# Side-chain swaps in an antibody Fv against a BolA family regulator

The target was a BolA family transcriptional regulator from Halomicrobium, possibly a single domain of it: MDTDEIERLIEAGIDGADATVTISHGTAEDDHYAARVVAPAFEGESLVDRHQRVYDALDGHMTTDIHAIEIETYTPGEAD

The starting Fv, numbered sequentially along its heavy (H:) and light (L:) chains, was: VH: DVQLQESGPGLVKPSQSLSLTCTVTGYSITGGNLWNWIRQFPGNELEWMGYIAFDGEIRYNPSLKSRISITRDTSKNQFFLQLNPVTTEDTATYYCARLSLEGLYFDYWGQGTLVTVSA VL: DIKMTQSPSLMSASPGEKVTMTCSASSSVSYLYWYQQKPRSSPKPWIYLVSNLASGVPARFSGSGSGTSYSLTISSMEAEDAATYYCQQGNLYTSTFGAGTKLEIK

The predicted pose of the binder on its target:
């Protein structure tokens, strides 16, 4: 799956999110990605809740299009 | 390589406390992922009990919420299960297991430890 | 609470036969996982995210399904495939296992 498409899915599913997605370590055929997501919506949420939001935004794509995704989440204040 | 190992008493009396330790090597329990307890009853049914997350957040199976406590010692790279009070229905093999935040499945399991609750 | 029902609870297959077992959820789930367990061993991850084989799993295994209905298939039974297979669903808050399908070699 194109990294730009994954970024759009995350940003559409999480209001105000800025997502940066890259291909993670391993072979290109493995469909393994890394995502850095900054969103005001994460304020006051646990890291597990933030991860779940990202997975919810990717619902339906984690079977064939994305085999693994490493996720880092930040509020805008944490990203500085 | 990541390894998990359960330890603790194999025999506990009813109305007392069950206490187990999971020792993790090859990965820091604060470095990511969810650190779970799962048990398997004599009839082979599996039950997820709860976890402590890499950031310290704790979640429990609602069926156990009044009796379960999961804690950790990050300096020893260990996490713990306490179940109190126990009955004979708590006799099971207890596993610790890591839930991967990358693929959302239990990718590493300990070997399991049998705990018998008997008078 | 989502209930997971595996069927059949017990089955046998001869070498070379196609094997299919099912896992049903009481309501729709997003992702389903399968674990293989042999006697006196811990469960091993087998299939993750419905259809992806875990490392070391033979290509004769496949997973499929969506919504409330999922299957594990072995295209050609081998003796080493005799085991109990558990399905599991969950998110980052809860996990629920099926009761297992025991697969025996004839």
């Amino acid at each position: 799956m194109d990294t730009d498409e994954i970024e759009r899915l995350i940003e559409a599913g999480i209001d105000g999110a800025d997502a940066t997605v890259t291909i993670s370590h391993g072979t290109a055929e493995d469909d393994h990605y890394a995502a850095r997501v900054v969103a005001p919506a994460f304020e006051g949420e646990s890291l597990v809740d933030r991860h779940q939001r990202v997975y919810d935004a990717l619902d339906g794509h984690m079977t064939t299009d994305i085999h693994a995704i490493e996720i880092e989440t930040y509020t805008p204040g944490e990203a500085d | 390589d990541v390894q998990l190992q359960e330890s603790g008493p194999g025999l506990v009396k009813p109305s007392q406390s069950l206490s187990l330790t999971c020792t993790v090597t090859g990965y820091s329990i604060t470095g990511g992922n969810l650190w779970n307890w799962i048990r398997q009853f004599p009839g082979n049914e599996l039950e997820w009990m709860g976890y402590i997350a890499f950031d310290g957040e704790i979640r429990y199976n609602p069926s156990l919420k009044s009796r379960i406590s999961i804690t950790r010692d990050t300096s020893k790279n260990q996490f713990f299960l306490q179940l109190n009070p126990v009955t004979t229905e708590d006799t099971a093999t207890y596993y610790c297991a890591r839930l991967s935040l990358e693929g959302l499945y239990f990718d590493y399991w300990g070997q399991g430890t049998l705990v018998t609750v008997s008078a | 609470d989502i209930k997971m029902t595996q069927s059949p609870s017990l089955m046998s297959a001869s070498p070379g036969e196609k094997v299919t077992m099912t896992c049903s959820a009481s309501s729709s789930v997003s992702y389903l996982y399968w674990y293989q367990q042999k006697p006196r061993s811990s469960p091993k991850p087998w299939i993750y995210l419905v259809s992806n084989l875990a490392s070391g799993v033979p290509a004769r295994f496949s997973g499929s399904g969506s919504g409330t209905s999922y299957s594990l298939t072995i295209s050609s039974m081998e003796a080493e495939d005799a085991a109990t297979y558990y399905c599991q669903q969950g998110n980052l808050y809860t996990s629920t296992f099926g009761a297992g399908t025991k697969l025996e070699i004839k």

Every structure and binding outcome here came from prediction, and nothing was measured.

## H:Asp55→Glu, L:Leu49→Tyr and L:Leu92→Ile

These three swaps left predicted affinity about where it had been. In CDR-H2, H:Glu55 still packed against Leu47 of the target (whose residues carry no prefix), but lacked the aspartate's hydrogen bond to that residue's backbone. In CDR-L2, the larger L:Tyr49 kept the contact with Met62 and added Thr63.

In CDR-L3, L:Leu92 had rested against Val48, His51, Gln52 and Tyr55 on a target helix. Isoleucine lost Tyr55 but kept the others, including a backbone hydrogen bond to Gln52. H:Glu57 and L:Tyr93 also gained packing on Val48. Gains and losses may have cancelled, and the starting Fv remained the parent sequence.

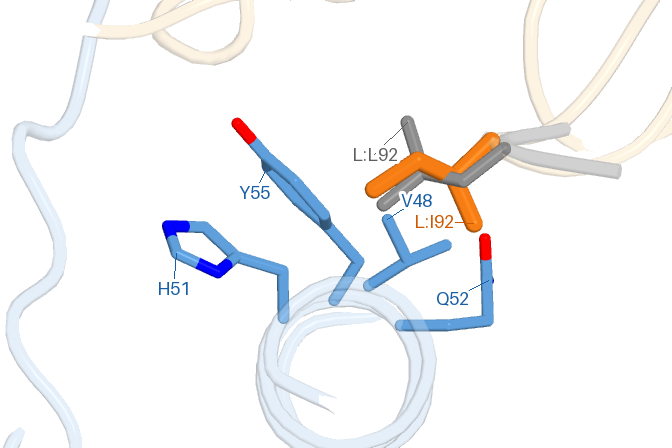
L:Leu92→Ile beside Val48, His51, Gln52 and Tyr55, with the old side chain gray, the new one orange and target residues blue. These views use one predicted model apiece and draw its polar contacts as dashes; a bond that most other predictions lack is treated as absent in the text.

## H:Ala53→Ile

This CDR-H2 swap made little difference to predicted affinity. Alanine had only grazed Val48, whereas isoleucine packed against it, and L:Asn91 and L:Tyr93 gained contacts with Gln52 and Val48, respectively. However, H:Asp55 lost its hydrogen bond to Leu47. Extra packing did not amount to a net gain, and the swap was dropped.

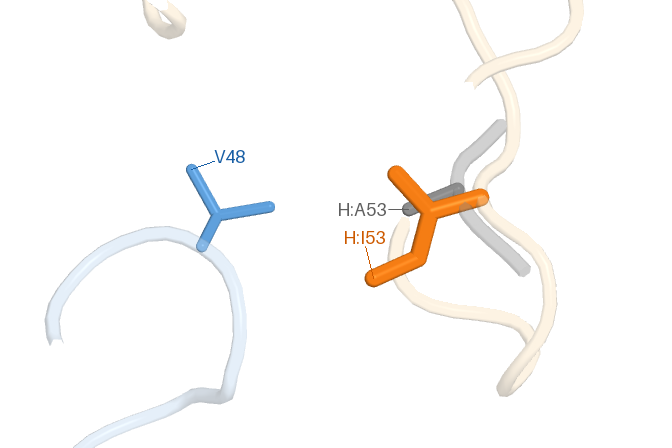
H:Ala53→Ile beside target Val48.

## L:Ser30→Pro, L:Tyr31→Arg and L:Leu92→Arg

Predicted affinity fell sharply with this design, which could not be placed reliably on the target. In the parent sequence, CDR-L1 had hydrogen-bonded to Asp59 through L:Ser30 and packed against Met62 and Thr63 through L:Tyr31. Proline has no hydroxyl for that bond, and the arginines put charge where an aromatic ring and a leucine had been packed. Any of these could have contributed, and none was kept.

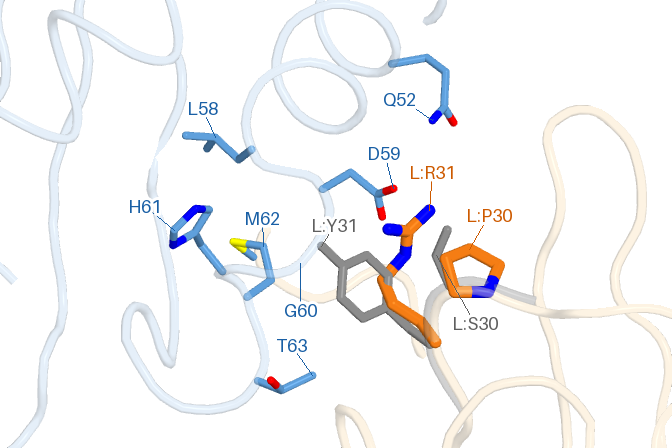
L:Tyr31→Arg and L:Ser30→Pro, overlaid on the parent's pose, near Gln52 and the target stretch from Leu58 to Thr63.

## H:Leu101→Val, L:Leu92→Val and L:Tyr93→Asn

Together, these swaps were predicted to destabilize the complex severely. H:Leu101, in CDR-H3, had packed against His51, with its backbone hydrogen-bonded to Tyr55. L:Tyr93 had hydrogen-bonded to Asp49 and leaned on Gln52, next to L:Leu92. All three replacements were shorter and may have failed to reach the helix, although no dependable binding pose emerged to show this. The parent sequence stood.

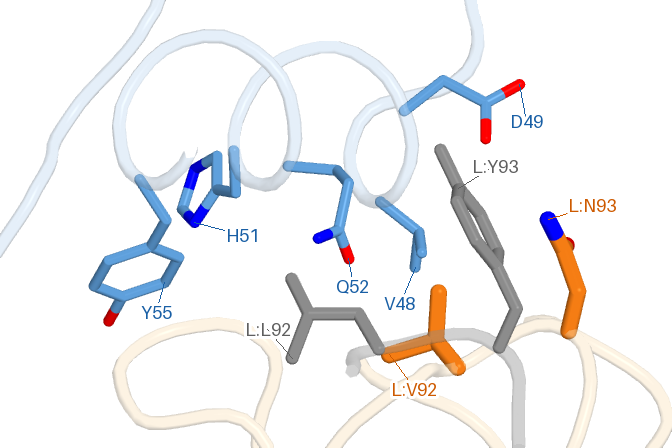
L:Leu92→Val and L:Tyr93→Asn with target Val48, Asp49, His51, Gln52 and Tyr55.

## H:Ile58→Thr

Predicted affinity held steady. Neither side chain at this CDR-H2 position made lasting contact with the target, which probably explains why a more polar residue mattered so little. The parent sequence kept its isoleucine.

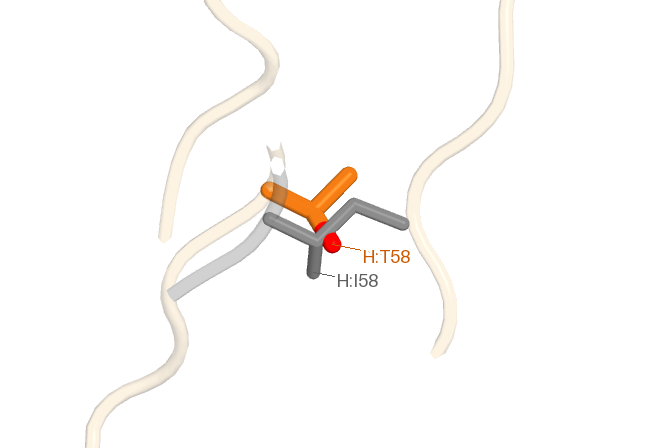
H:Ile58→Thr, with no target residue near enough to be drawn.

## H:Tyr51→Ser

Removing this CDR-H2 ring had no appreciable effect on predicted affinity. The tyrosine had only brushed Val48, and serine made no persistent target contact. Despite its size, the ring apparently contributed little to the interface. The swap was not retained.

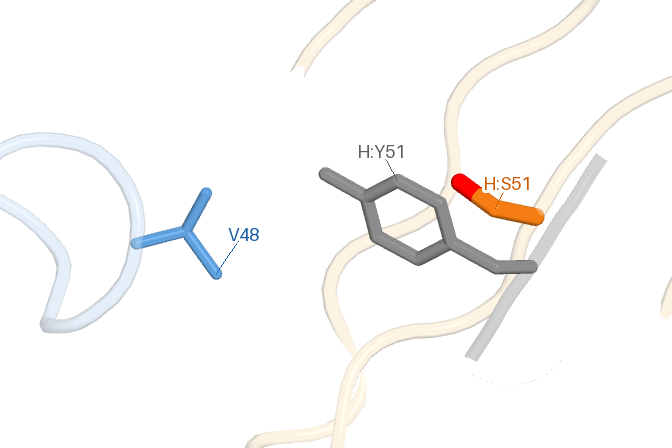
H:Tyr51→Ser near target Val48.

## H:Glu102→Ile, H:Gly103→Gln and L:Ser30→Thr

Predicted affinity rose with this combination. H:Glu102 had joined CDR-H3 to a target strand through a backbone-to-backbone hydrogen bond with Ile69, but its carboxylate lay close to the similarly charged Glu70. Isoleucine preserved the bond, removed the like-charge pairing and packed against both Ala68 and Glu70. H:Gln103 also packed against Ala68, where glycine had made no stable contact.

L:Thr30 gave up the serine's hydrogen bond to Asp59 and only skimmed Gly60 and Thr63, while L:Tyr31 gained packing on Gly60. Less repulsion and better coverage of the strand offered a plausible explanation, but the individual contributions were not separated. This design became the parent sequence.

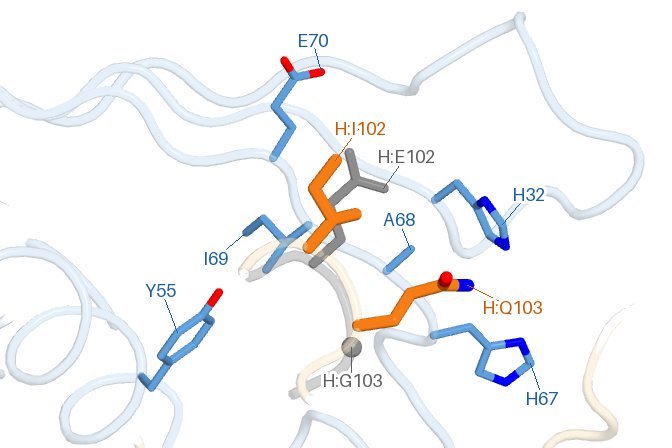
H:Glu102→Ile and H:Gly103→Gln with target His32, Tyr55, His67, Ala68, Ile69 and Glu70.

## H:Asp55→Ser

This single swap was predicted to stabilize the complex. Serine kept the packing against Leu47 but not the aspartate's hydrogen bond to its backbone, so the contacts alone did not explain the gain.

Charge may have been responsible. The target is acidic overall, and this loop already held H:Glu57 close to Asp49, so shedding a carboxylate could have outweighed the lost bond. The earlier design with glutamate here had retained the charge and shown no gain, although it contained other swaps too. H:Ser55 was carried forward.

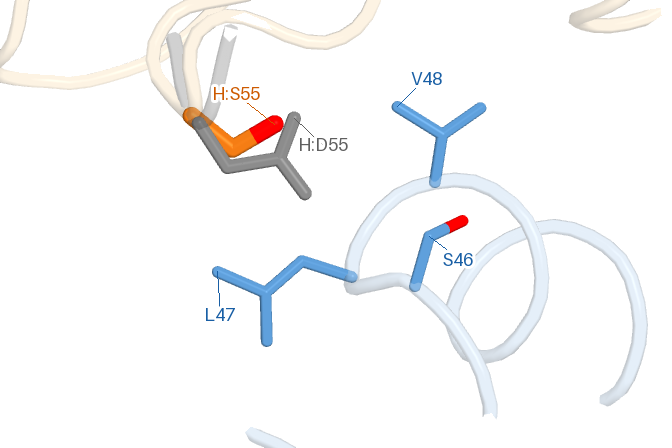
H:Asp55→Ser beside target Ser46, Leu47 and Val48.

## L:Leu92→Phe

With phenylalanine here, predicted affinity fell steeply. The ring touched the same residues as leucine had (Val48, His51, Gln52 and Tyr55), and the backbone hydrogen bond to Gln52 survived. Nearby, L:Tyr31 lost Thr63 and picked up Tyr55.

These modest changes did not readily account for so large a loss. A rigid, bulky ring may have fitted poorly in a space that suited leucine and had tolerated the equally sized isoleucine in an earlier combination. Leucine stayed.

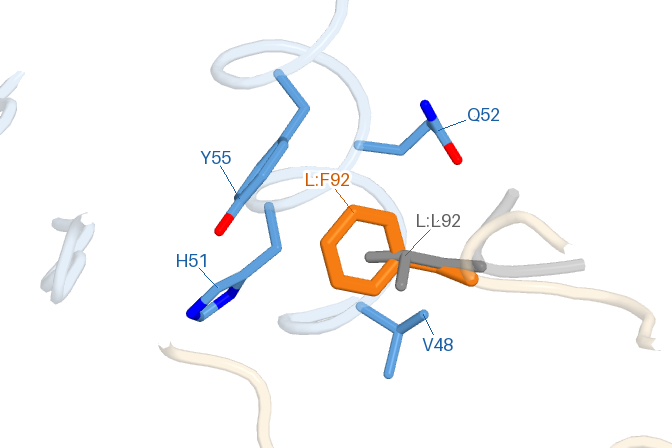
L:Leu92→Phe against target Val48, His51, Gln52 and Tyr55.

## H:Tyr51→Val, H:Phe54→Arg and L:Tyr31→Arg

A large drop in predicted affinity followed, and the binding arrangement became uncertain. The design removed the ring of H:Phe54, which had packed against Leu47, and that of L:Tyr31, which had covered Gly60, Met62 and Thr63. Arginine was probably a poor substitute on these uncharged patches, even on an acidic target. H:Tyr51→Val seemed a less likely cause, since serine had been tolerated there. All three swaps were discarded.

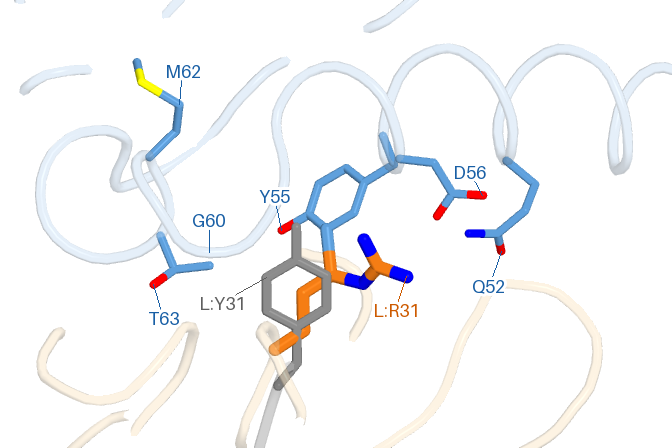
L:Tyr31→Arg with target Gln52, Tyr55, Asp56, Gly60, Met62 and Thr63.

## H:Leu101→Arg, L:Asn52→Tyr and L:Leu92→Phe

This set was predicted to destabilize the complex greatly, and it yielded no trustworthy pose. Arginine introduced a charge where H:Leu101 had packed against His51. Tyrosine replaced a compact CDR-L2 amide that had hydrogen-bonded to both His67 and the Thr63 backbone. Because L:Leu92→Phe had already caused a large predicted loss alone, the result said little about the other two swaps. The parent sequence was unchanged.

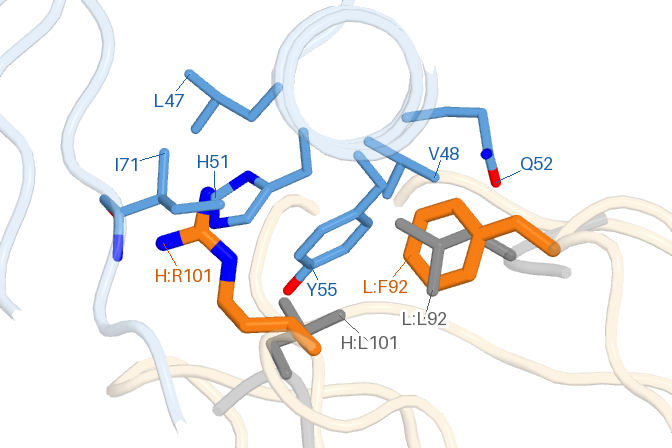
H:Leu101→Arg and L:Leu92→Phe, superimposed on the parent's pose, with target Leu47, Val48, His51, Gln52, Tyr55 and Ile71.

## H:Ser55→Arg, H:Glu57→Arg and H:Leu104→Gly

Predicted affinity fell far below that of the parent sequence, and the model found no convincing placement. Although close to Asp49, H:Glu57 had hydrogen-bonded to Ser46 and packed against Val48. Two new arginines may have crowded this area, where H:Arg59 already formed a salt bridge with Asp49. Glycine, meanwhile, removed the CDR-H3 side chain with which H:Leu104 had packed against Tyr55. These effects could not be disentangled, and the design was set aside.

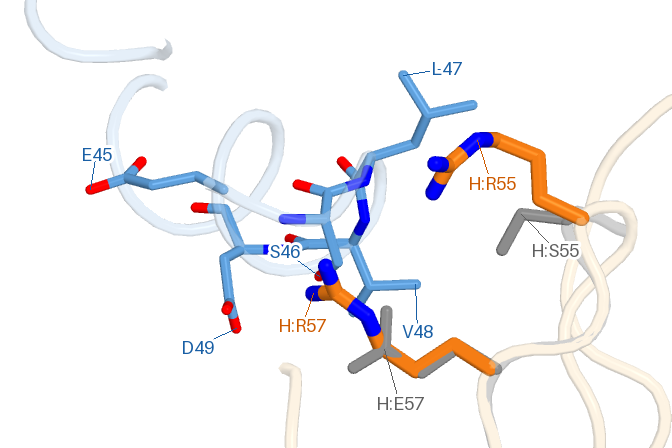
H:Glu57→Arg and H:Ser55→Arg, laid over the parent's pose, beside the target stretch from Glu45 to Asp49.

## H:Gly31→Ser, H:Gly32→Leu and H:Ile58→Thr

These swaps raised predicted affinity. Neither CDR-H1 glycine had made steady contact with the target. Afterwards H:Leu32 just reached His51, while H:Ser31 and H:Thr58 had no lasting contacts, leaving the gain largely unexplained. Since H:Ile58→Thr alone had been neutral in an earlier background, the CDR-H1 pair was the likelier source, perhaps because replacing glycines restricted the loop's flexibility. All three entered the parent sequence.

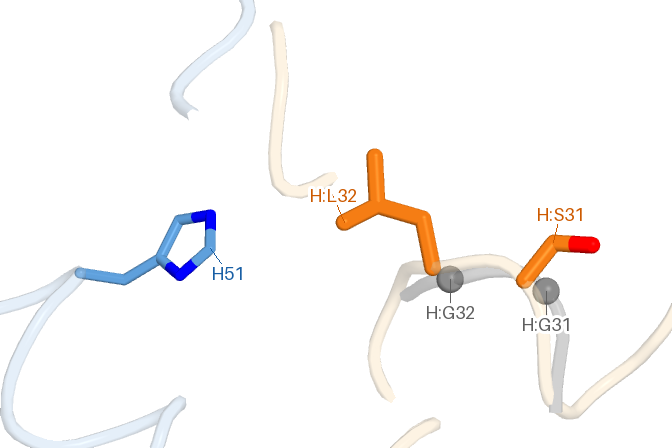
H:Gly32→Leu and H:Gly31→Ser near target His51.

## H:Leu101→Phe, H:Gln103→Tyr and L:Asn91→His

The three new rings were predicted to destabilize the complex substantially. H:Phe101 kept the leucine's contacts with His51 and Tyr55, H:Tyr103 added His32 to the contact with Ala68, and L:His91 grazed Gln52 just as asparagine had.

The losses lay elsewhere. H:Ile102 no longer packed against Ala68 or hydrogen-bonded to the Ile69 backbone, and L:Tyr31 lost Gly60. The added bulk may have shifted CDR-H3 away from the target strand. None of these swaps was adopted.

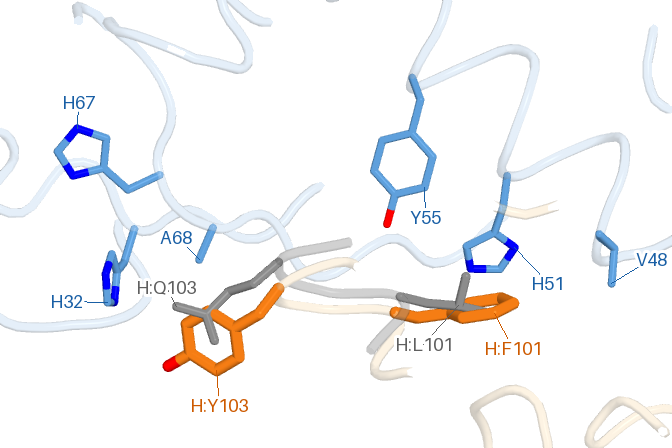
H:Leu101→Phe and H:Gln103→Tyr among target His32, Val48, His51, Tyr55, His67 and Ala68.

## H:Leu34→Asn, H:Phe54→Ser and L:Tyr93→Asn

Here predicted affinity fell heavily, with no well-defined pose. H:Leu34, in CDR-H1, had made only glancing contact with Val48, but H:Phe54 had packed against Leu47, and L:Tyr93 had engaged Asp49 and Gln52. Small polar residues probably could not replace the reach and surface of the two rings, though neither swap was isolated. The parent sequence was retained.

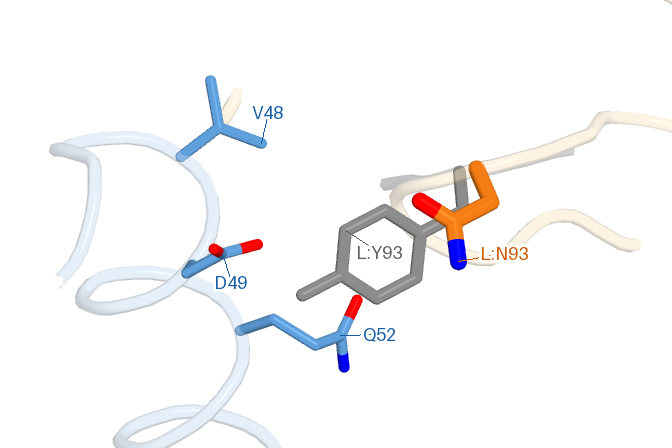
L:Tyr93→Asn, placed on the parent's pose, with target Val48, Asp49 and Gln52.

## The resulting design and the target's preferences

The best design carried H:Gly31→Ser, H:Gly32→Leu, H:Asp55→Ser, H:Ile58→Thr, H:Glu102→Ile, H:Gly103→Gln and L:Ser30→Thr. Its interface was modelled with confidence, and its predicted affinity was far above that of the starting Fv.

Its sequence was: VH: DVQLQESGPGLVKPSQSLSLTCTVTGYSITSLNLWNWIRQFPGNELEWMGYIAFSGETRYNPSLKSRISITRDTSKNQFFLQLNPVTTEDTATYYCARLSLIQLYFDYWGQGTLVTVSA VL: DIKMTQSPSLMSASPGEKVTMTCSASSSVTYLYWYQQKPRSSPKPWIYLVSNLASGVPARFSGSGSGTSYSLTISSMEAEDAATYYCQQGNLYTSTFGAGTKLEIK

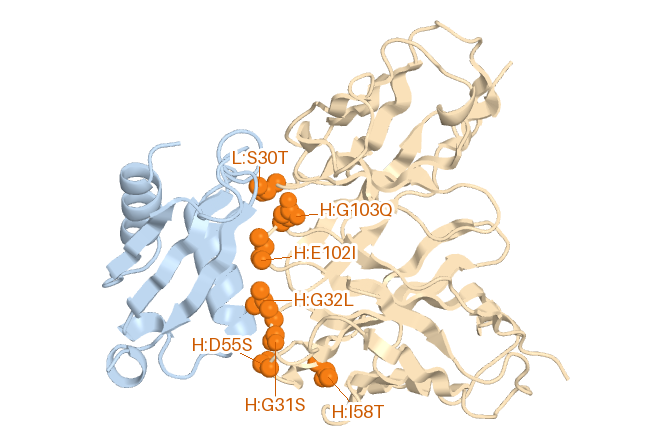
The whole final complex, with the target pale blue, the binder pale orange and side chains that differ from the start as orange spheres.

On the target helix, the predictions favored medium-sized aliphatic side chains: L:Leu92 among Val48, His51, Gln52 and Tyr55, H:Leu101 against His51, and H:Leu104 against Tyr55. Around them, H:Phe54 covered Leu47, while H:Arg59 and L:Tyr93 supplied polar partners for Asp49. Along the target loop, the best design kept aromatic L:Tyr31 over Gly60, Met62 and Thr63, and L:Asn52 hydrogen-bonded to Thr63 and His67. Support for most of these choices came from their contacts and from combined swaps.

The predictions also favored uncharged residues at H:55 and, as part of a combination, at H:102 and H:103, with the backbone bond to Ile69 intact. Replacing the CDR-H1 glycines accompanied a further predicted gain. The clearest thing to avoid was phenylalanine at L:92. Less certainly, the predictions disfavored extra rings in CDR-H3, shortened side chains against the helix, and arginines in place of packing residues.